Tuning a minibinder against the BTB domain of mouse NS1A-binding protein

The target was the BTB domain of the mouse influenza virus NS1A-binding protein homolog. Its site was a largely hydrophobic surface formed by helices and bordered by a strand and an acidic loop.

Target sequence: CDVRLQVCGHEMLAHRAVLACCSPYLFEIFNSDSDPHGVSHVKLDDLNPEAVEVLLNYAYTAQLKADK

Starting binder, 90 residues: SPARRAAILEDLRNNTIMTIDILKQVSDSKEAKKLIKKIEKIAKKETEDSFREAISYAEEILKIVAGSKSAVFVVEILKTALRGQIAELN

All structures and binding effects described here were computed, not measured.

The binder initially met the target with helices 1 and 4. Helix 1 ran along target D46, L47, A51, V54, L55 and Y58, while helix 4 set binder F73 among hydrophobic side chains and binder E76 beside target S23. Each trial was compared with the reference, meaning the best design up to that point.

Trial 1, E88D, was expected to make little difference to binding. Near the end of helix 4, both glutamate and the shorter aspartate rested against target K65. Keeping the charge and the contact probably made them interchangeable, and the starting design remained the reference.

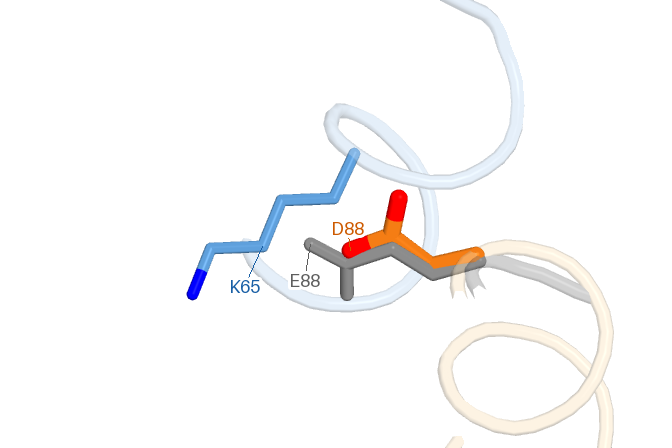
Binder E88D beside target K65, with the old side chain gray, the new one orange and the target residue blue. Only one of the repeated predictions is pictured each time, with dashes for its possible hydrogen bonds; the text goes by what most predictions agree on, which may be fewer bonds.

Trial 2 introduced S70W, which was expected to hurt. The serine, on helix 4, had sat against target L47, and the tryptophan variant could not be placed reliably on the target. A large indole ring may not have fitted so close to the target's loop.

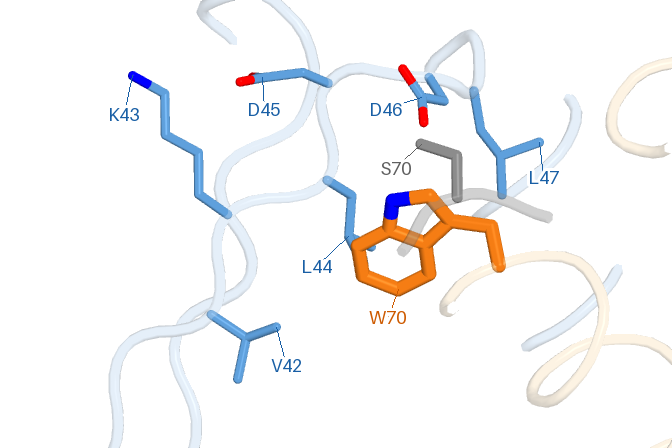
Binder S70W with the target stretch from V42 to L47.

In trial 3, L62G was predicted to leave binding about the same. This helix 3 leucine had only grazed target Y25, and glycine made no lasting contact, so there was apparently little to lose. The mutation was not kept.

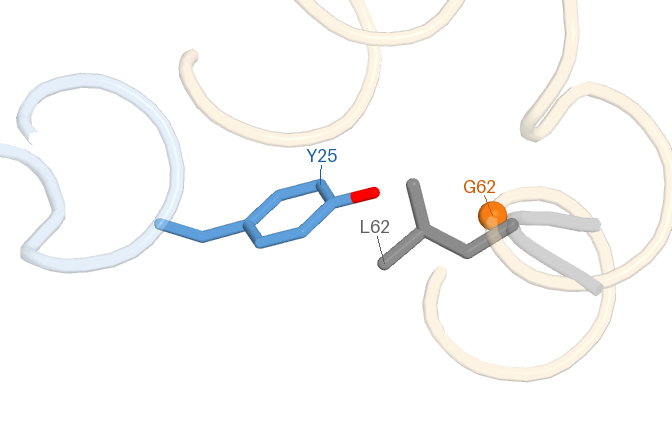
Binder L62G and target Y25.

E76L, in trial 4, was expected to hurt badly. The glutamate had hydrogen bonded to target S23 while lying against Y25 and L26, and with leucine no dependable binding arrangement emerged. A leucine side chain cannot accept a hydrogen bond, so it probably left a polar spot on the target unsatisfied.

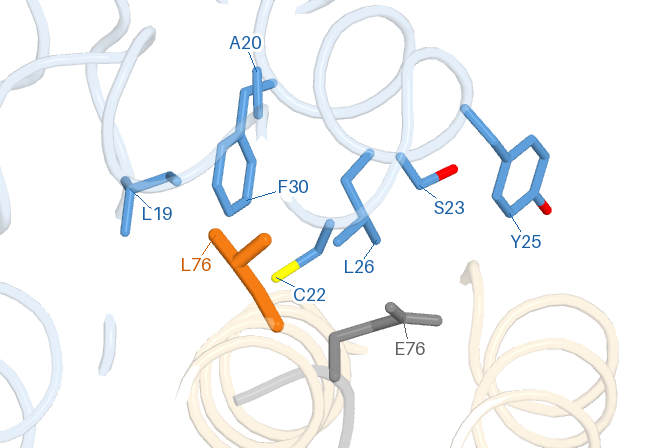
Binder E76L among target residues including S23, Y25 and L26.

Trial 5 combined M18D and V74W, and the pair was expected to hurt severely. Binder M18 on helix 1 had touched target V54, and V74 on helix 4 had met target L47 and L55. The variant's placement was uncertain. A charge beside a hydrophobic patch and a bulky ring in a valine's space were both plausible causes, but this trial could not separate them.

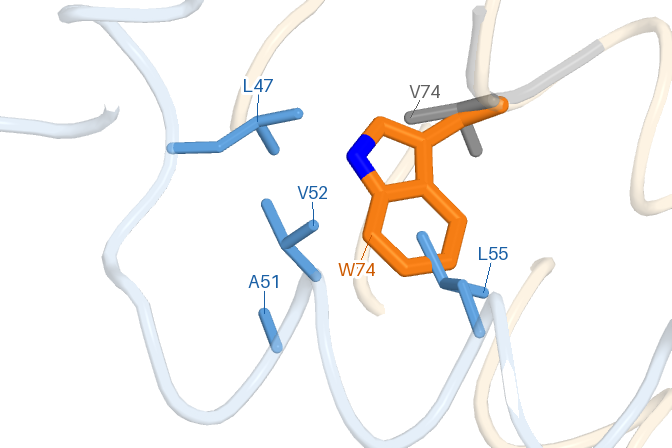
Binder V74W, laid onto the earlier design's pose, with target L47, A51, V52 and L55.

With A81Y, trial 6 made a change that was expected to hurt. The helix 4 alanine had lain against target Y58, and the tyrosine version yielded no trustworthy complex. Its long, rigid ring may have been the wrong shape for the space beside Y58.

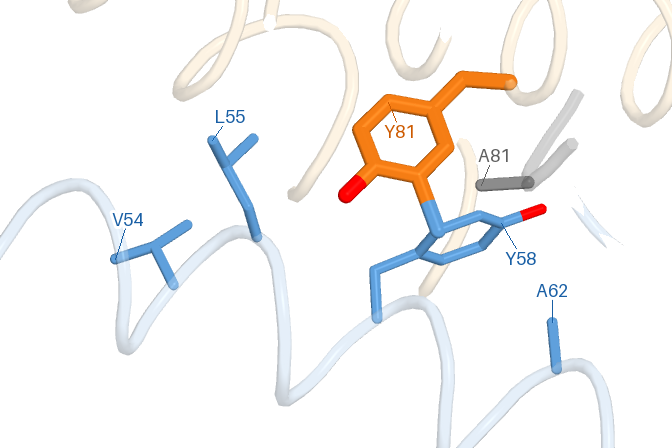
Binder A81Y near target V54, L55, Y58 and A62.

Trial 7, K30S, was also expected to hurt. This helix 2 lysine had no persistent contact with the target, yet the variant could not be positioned with confidence. The contacts did not explain the result.

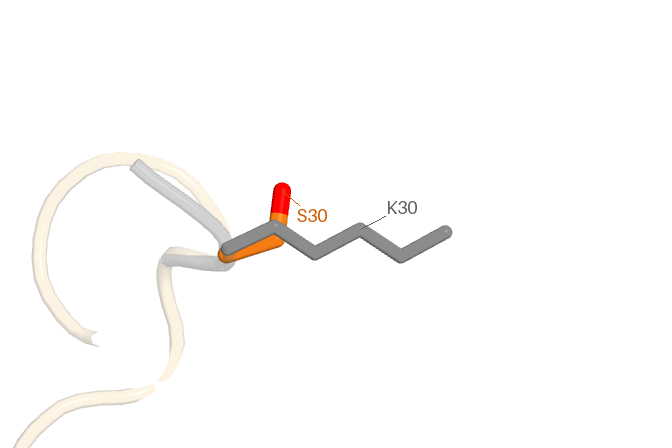
Binder K30S, with no target residue near enough to be drawn.

The mutation in trial 8 was T19R, and it was expected to hurt. Threonine on helix 1 had leaned on target L55, whereas the arginine variant had no well-defined binding mode. A long, charged side chain was probably a poor partner for that leucine.

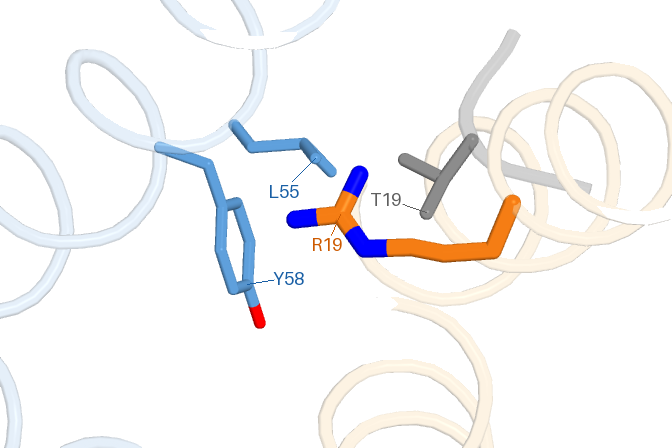
Binder T19R with target L55 and Y58.

Trial 9 paired N15V with E76L, a combination expected to hurt. Binder N15 on helix 1 had touched target Y58, and E76 had supplied the hydrogen bond to target S23. No reliable complex was obtained. The setback was milder than with E76L alone, but that was thin evidence for any merit in valine, since neither variant could be placed.

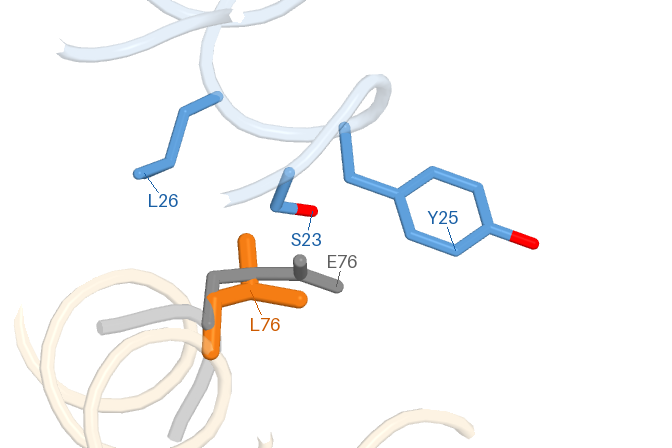
Binder E76L beside target S23, Y25 and L26.

In trial 10, K69P was expected to help, and it became the new reference. The lysine, at the start of helix 4, had formed a salt bridge with target D33, while proline lay against target Y25 instead. Proline often suits the first turn of a helix, and its ring pairs well with aromatic side chains, so either property may have contributed. Elsewhere, binder S70 reached target D46, and binder E76 gained contact with target P24 and a hydrogen bond to the Y25 backbone. In exchange, binder T19 lost target L55, and F73 lost target V52 and L56.

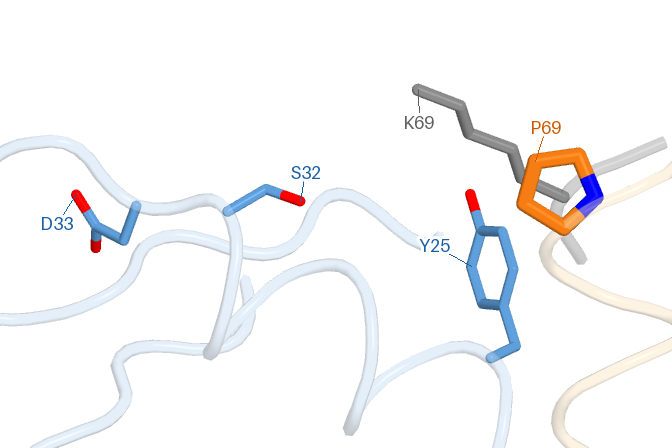
Binder K69P with target Y25, S32 and D33.

Trial 11 added E76D and A81L, which together were expected to help, and both were carried forward. Aspartate kept the glutamate's hydrogen bonds to target S23 and the Y25 backbone, along with its packing against S23 and P24. Leucine, like alanine, met target Y58. Binder L12 also gained target Y58, I22 gained target V54, and S70 formed a hydrogen bond to the target D46 backbone. Lost were binder T80's packing against target C22, Q85's hydrogen bond to target Y58 and E88's contact with target K65.

The shorter acid may have held the same bonds with less flexibility, and leucine may have covered Y58 more fully than alanine while fitting more readily than tyrosine. Neither was tried alone, so the credit belonged to the pair.

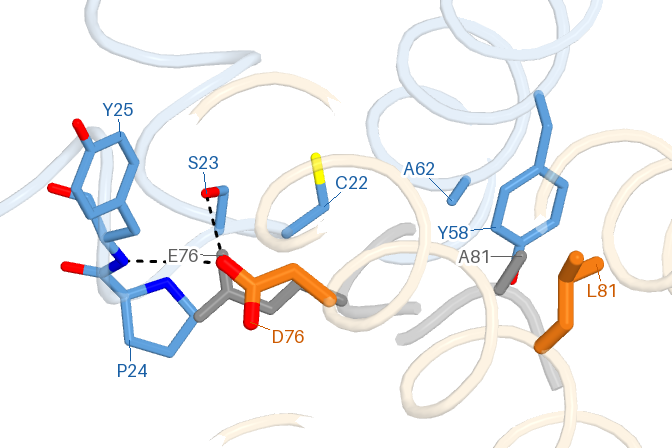
Binder E76D and A81L with target C22, S23, P24, Y25, Y58 and A62.

P69K and V74A came together in trial 12 and were expected to hurt greatly. The restored lysine still lay against target Y25, without regaining its salt bridge. Valine at 74 had contacted target L47, whereas alanine only brushed L55, and a new hydrogen bond from binder S68 to target D46 did not compensate. Undoing the proline probably cost something, given trial 10, and thinner hydrophobic packing at 74 may have added to it.

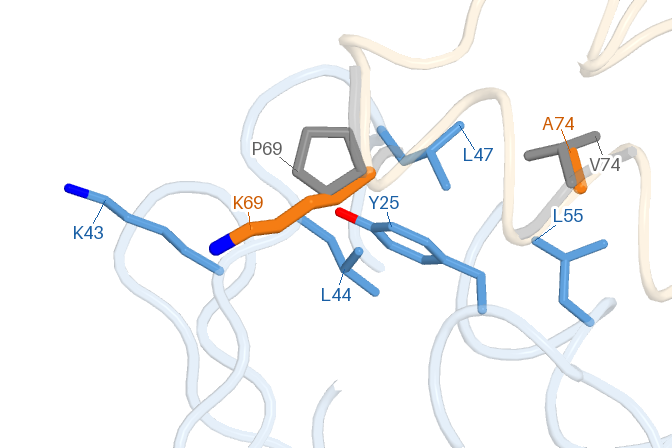
Binder P69K and V74A with target Y25, K43, L44, L47 and L55.

Trial 13 tested N15I, which was expected to hurt. Both side chains touched target Y58, but their surroundings shifted. Binder L12, I22 and S70 lost their packing against target Y58, V54 and D46 respectively, while binder T80 regained target C22 and Q85 hydrogen bonded to target K65. The branched isoleucine may have nudged helix 1 out of its best fit, despite being more hydrophobic.

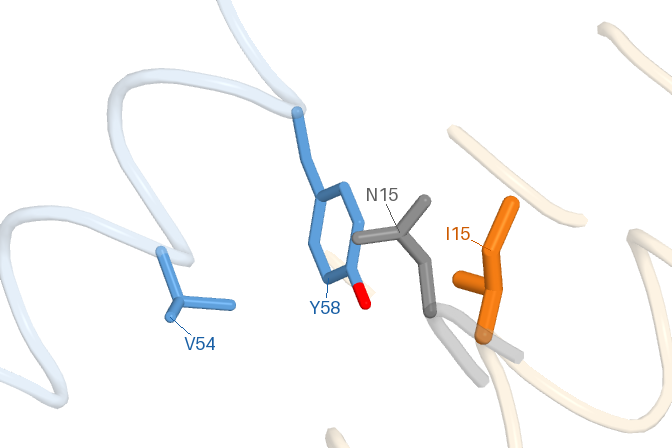
Binder N15I next to target V54 and Y58.

Together, F73Y and I77T in trial 14 were expected to hurt. Binder F73 had been nestled among target L19, S23, L26, L44 and L55, and tyrosine gave up L19 and S23. Threonine, a turn further along helix 4, kept isoleucine's contacts with target C22 and L55 and added Y58. Among other shifts, a backbone hydrogen bond appeared between binder N15 and target Y58, while binder L12 and T80 left Y58 and S70 lost its bond to the target D46 backbone. Each mutation brought a hydroxyl into greasy surroundings, a likely cost, though their shares were unknown.

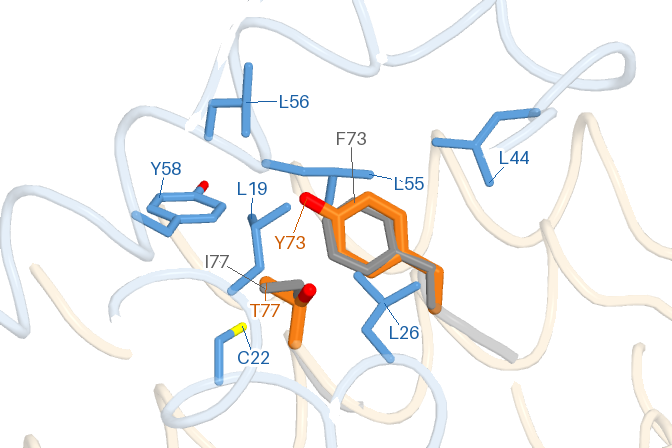
Binder F73Y and I77T among target L19, C22, L26, L44, L55, L56 and Y58.

G84A, in trial 15, was expected to help and joined the reference. Glycine had made no consistent contact, and alanine only skimmed target Y58, so the contacts explained little. Alanine favors a helix much more than glycine does, and it may have steadied this end of helix 4.

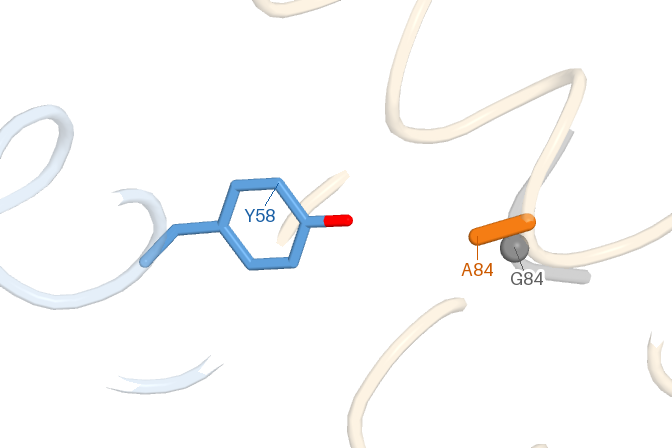
Binder G84A and target Y58.

Trial 16 made F73M and D76K, which were expected to hurt heavily. The reference had F73 in its hydrophobic pocket and D76 bonded to target S23 and the Y25 backbone, but the variant gave no credible docking arrangement. Lysine cannot replace a carboxylate as a hydrogen bond acceptor, which fitted the earlier result with leucine. Flexible methionine may also have filled the pocket less well, and neither effect was isolated.

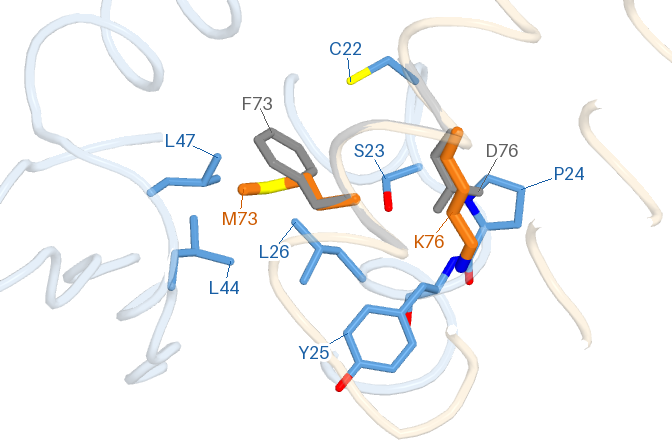
Binder F73M and D76K, laid onto the earlier design's pose, with target C22 to L26, L44 and L47.

In trial 17, M18Q was expected to hurt. Glutamine kept methionine's contact with target V54 and added Y58, while binder I8 and I77 reached target K65 and A59 respectively. However, binder L12 lost target Y58, I22 lost target V54, and F73 lost target L19. A polar amide probably suited this hydrophobic patch less well, even with the added contacts.

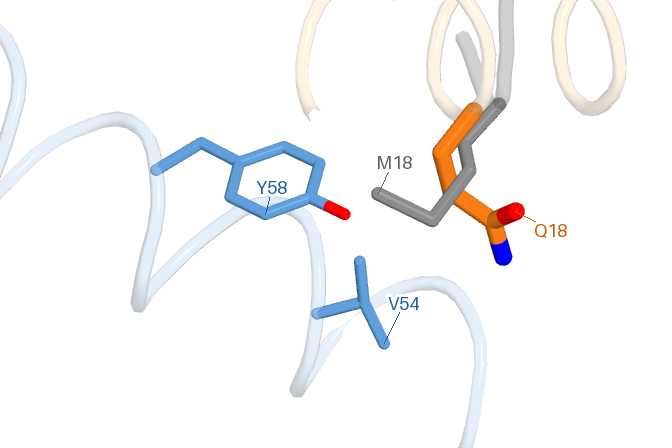
Binder M18Q beside target V54 and Y58.

The best design overall was the one from trial 15, carrying K69P, E76D, A81L and G84A. It was predicted to bind far better than the starting design, and its interface was modelled with confidence.

Final sequence: SPARRAAILEDLRNNTIMTIDILKQVSDSKEAKKLIKKIEKIAKKETEDSFREAISYAEEILKIVAGSPSAVFVVDILKTLLRAQIAELN

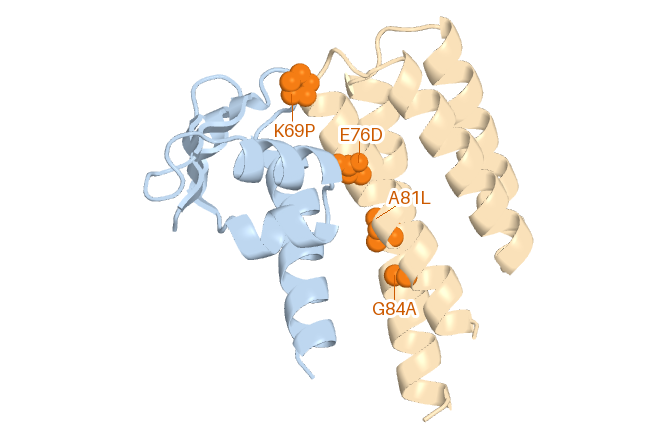
The whole final complex, with the target pale blue, the binder pale orange and side chains that differ from the start as orange spheres.

The predictions favored a hydrophobic center on helix 4, with binder F73 among target L19, L26, L44 and L55, V74 against target L47, and I77 against target C22 and L55. Helix 1 extended that surface through M18, T19, I22 and V26, and binder L12, N15, T80 and L81 gathered around target Y58. At the polar spots, the favored design used short hydrogen bonding side chains: D76 for target S23 and the Y25 backbone, S70 for the target D45 and D46 backbone, and T80 for the target C22 backbone. Toward the ends of helix 4, proline was preferred at 69, against target Y25, and alanine at 84.

The predictions argued against replacing the acid at binder position 76 with leucine, placing large aromatics at 70 or 81, and using isoleucine at 15, glutamine at 18, arginine at 19 or, for unclear reasons, serine at 30. Lysine at 76 and the substitutions at 73, 74 and 77 were disfavored only in paired mutations, so the case against each was less direct.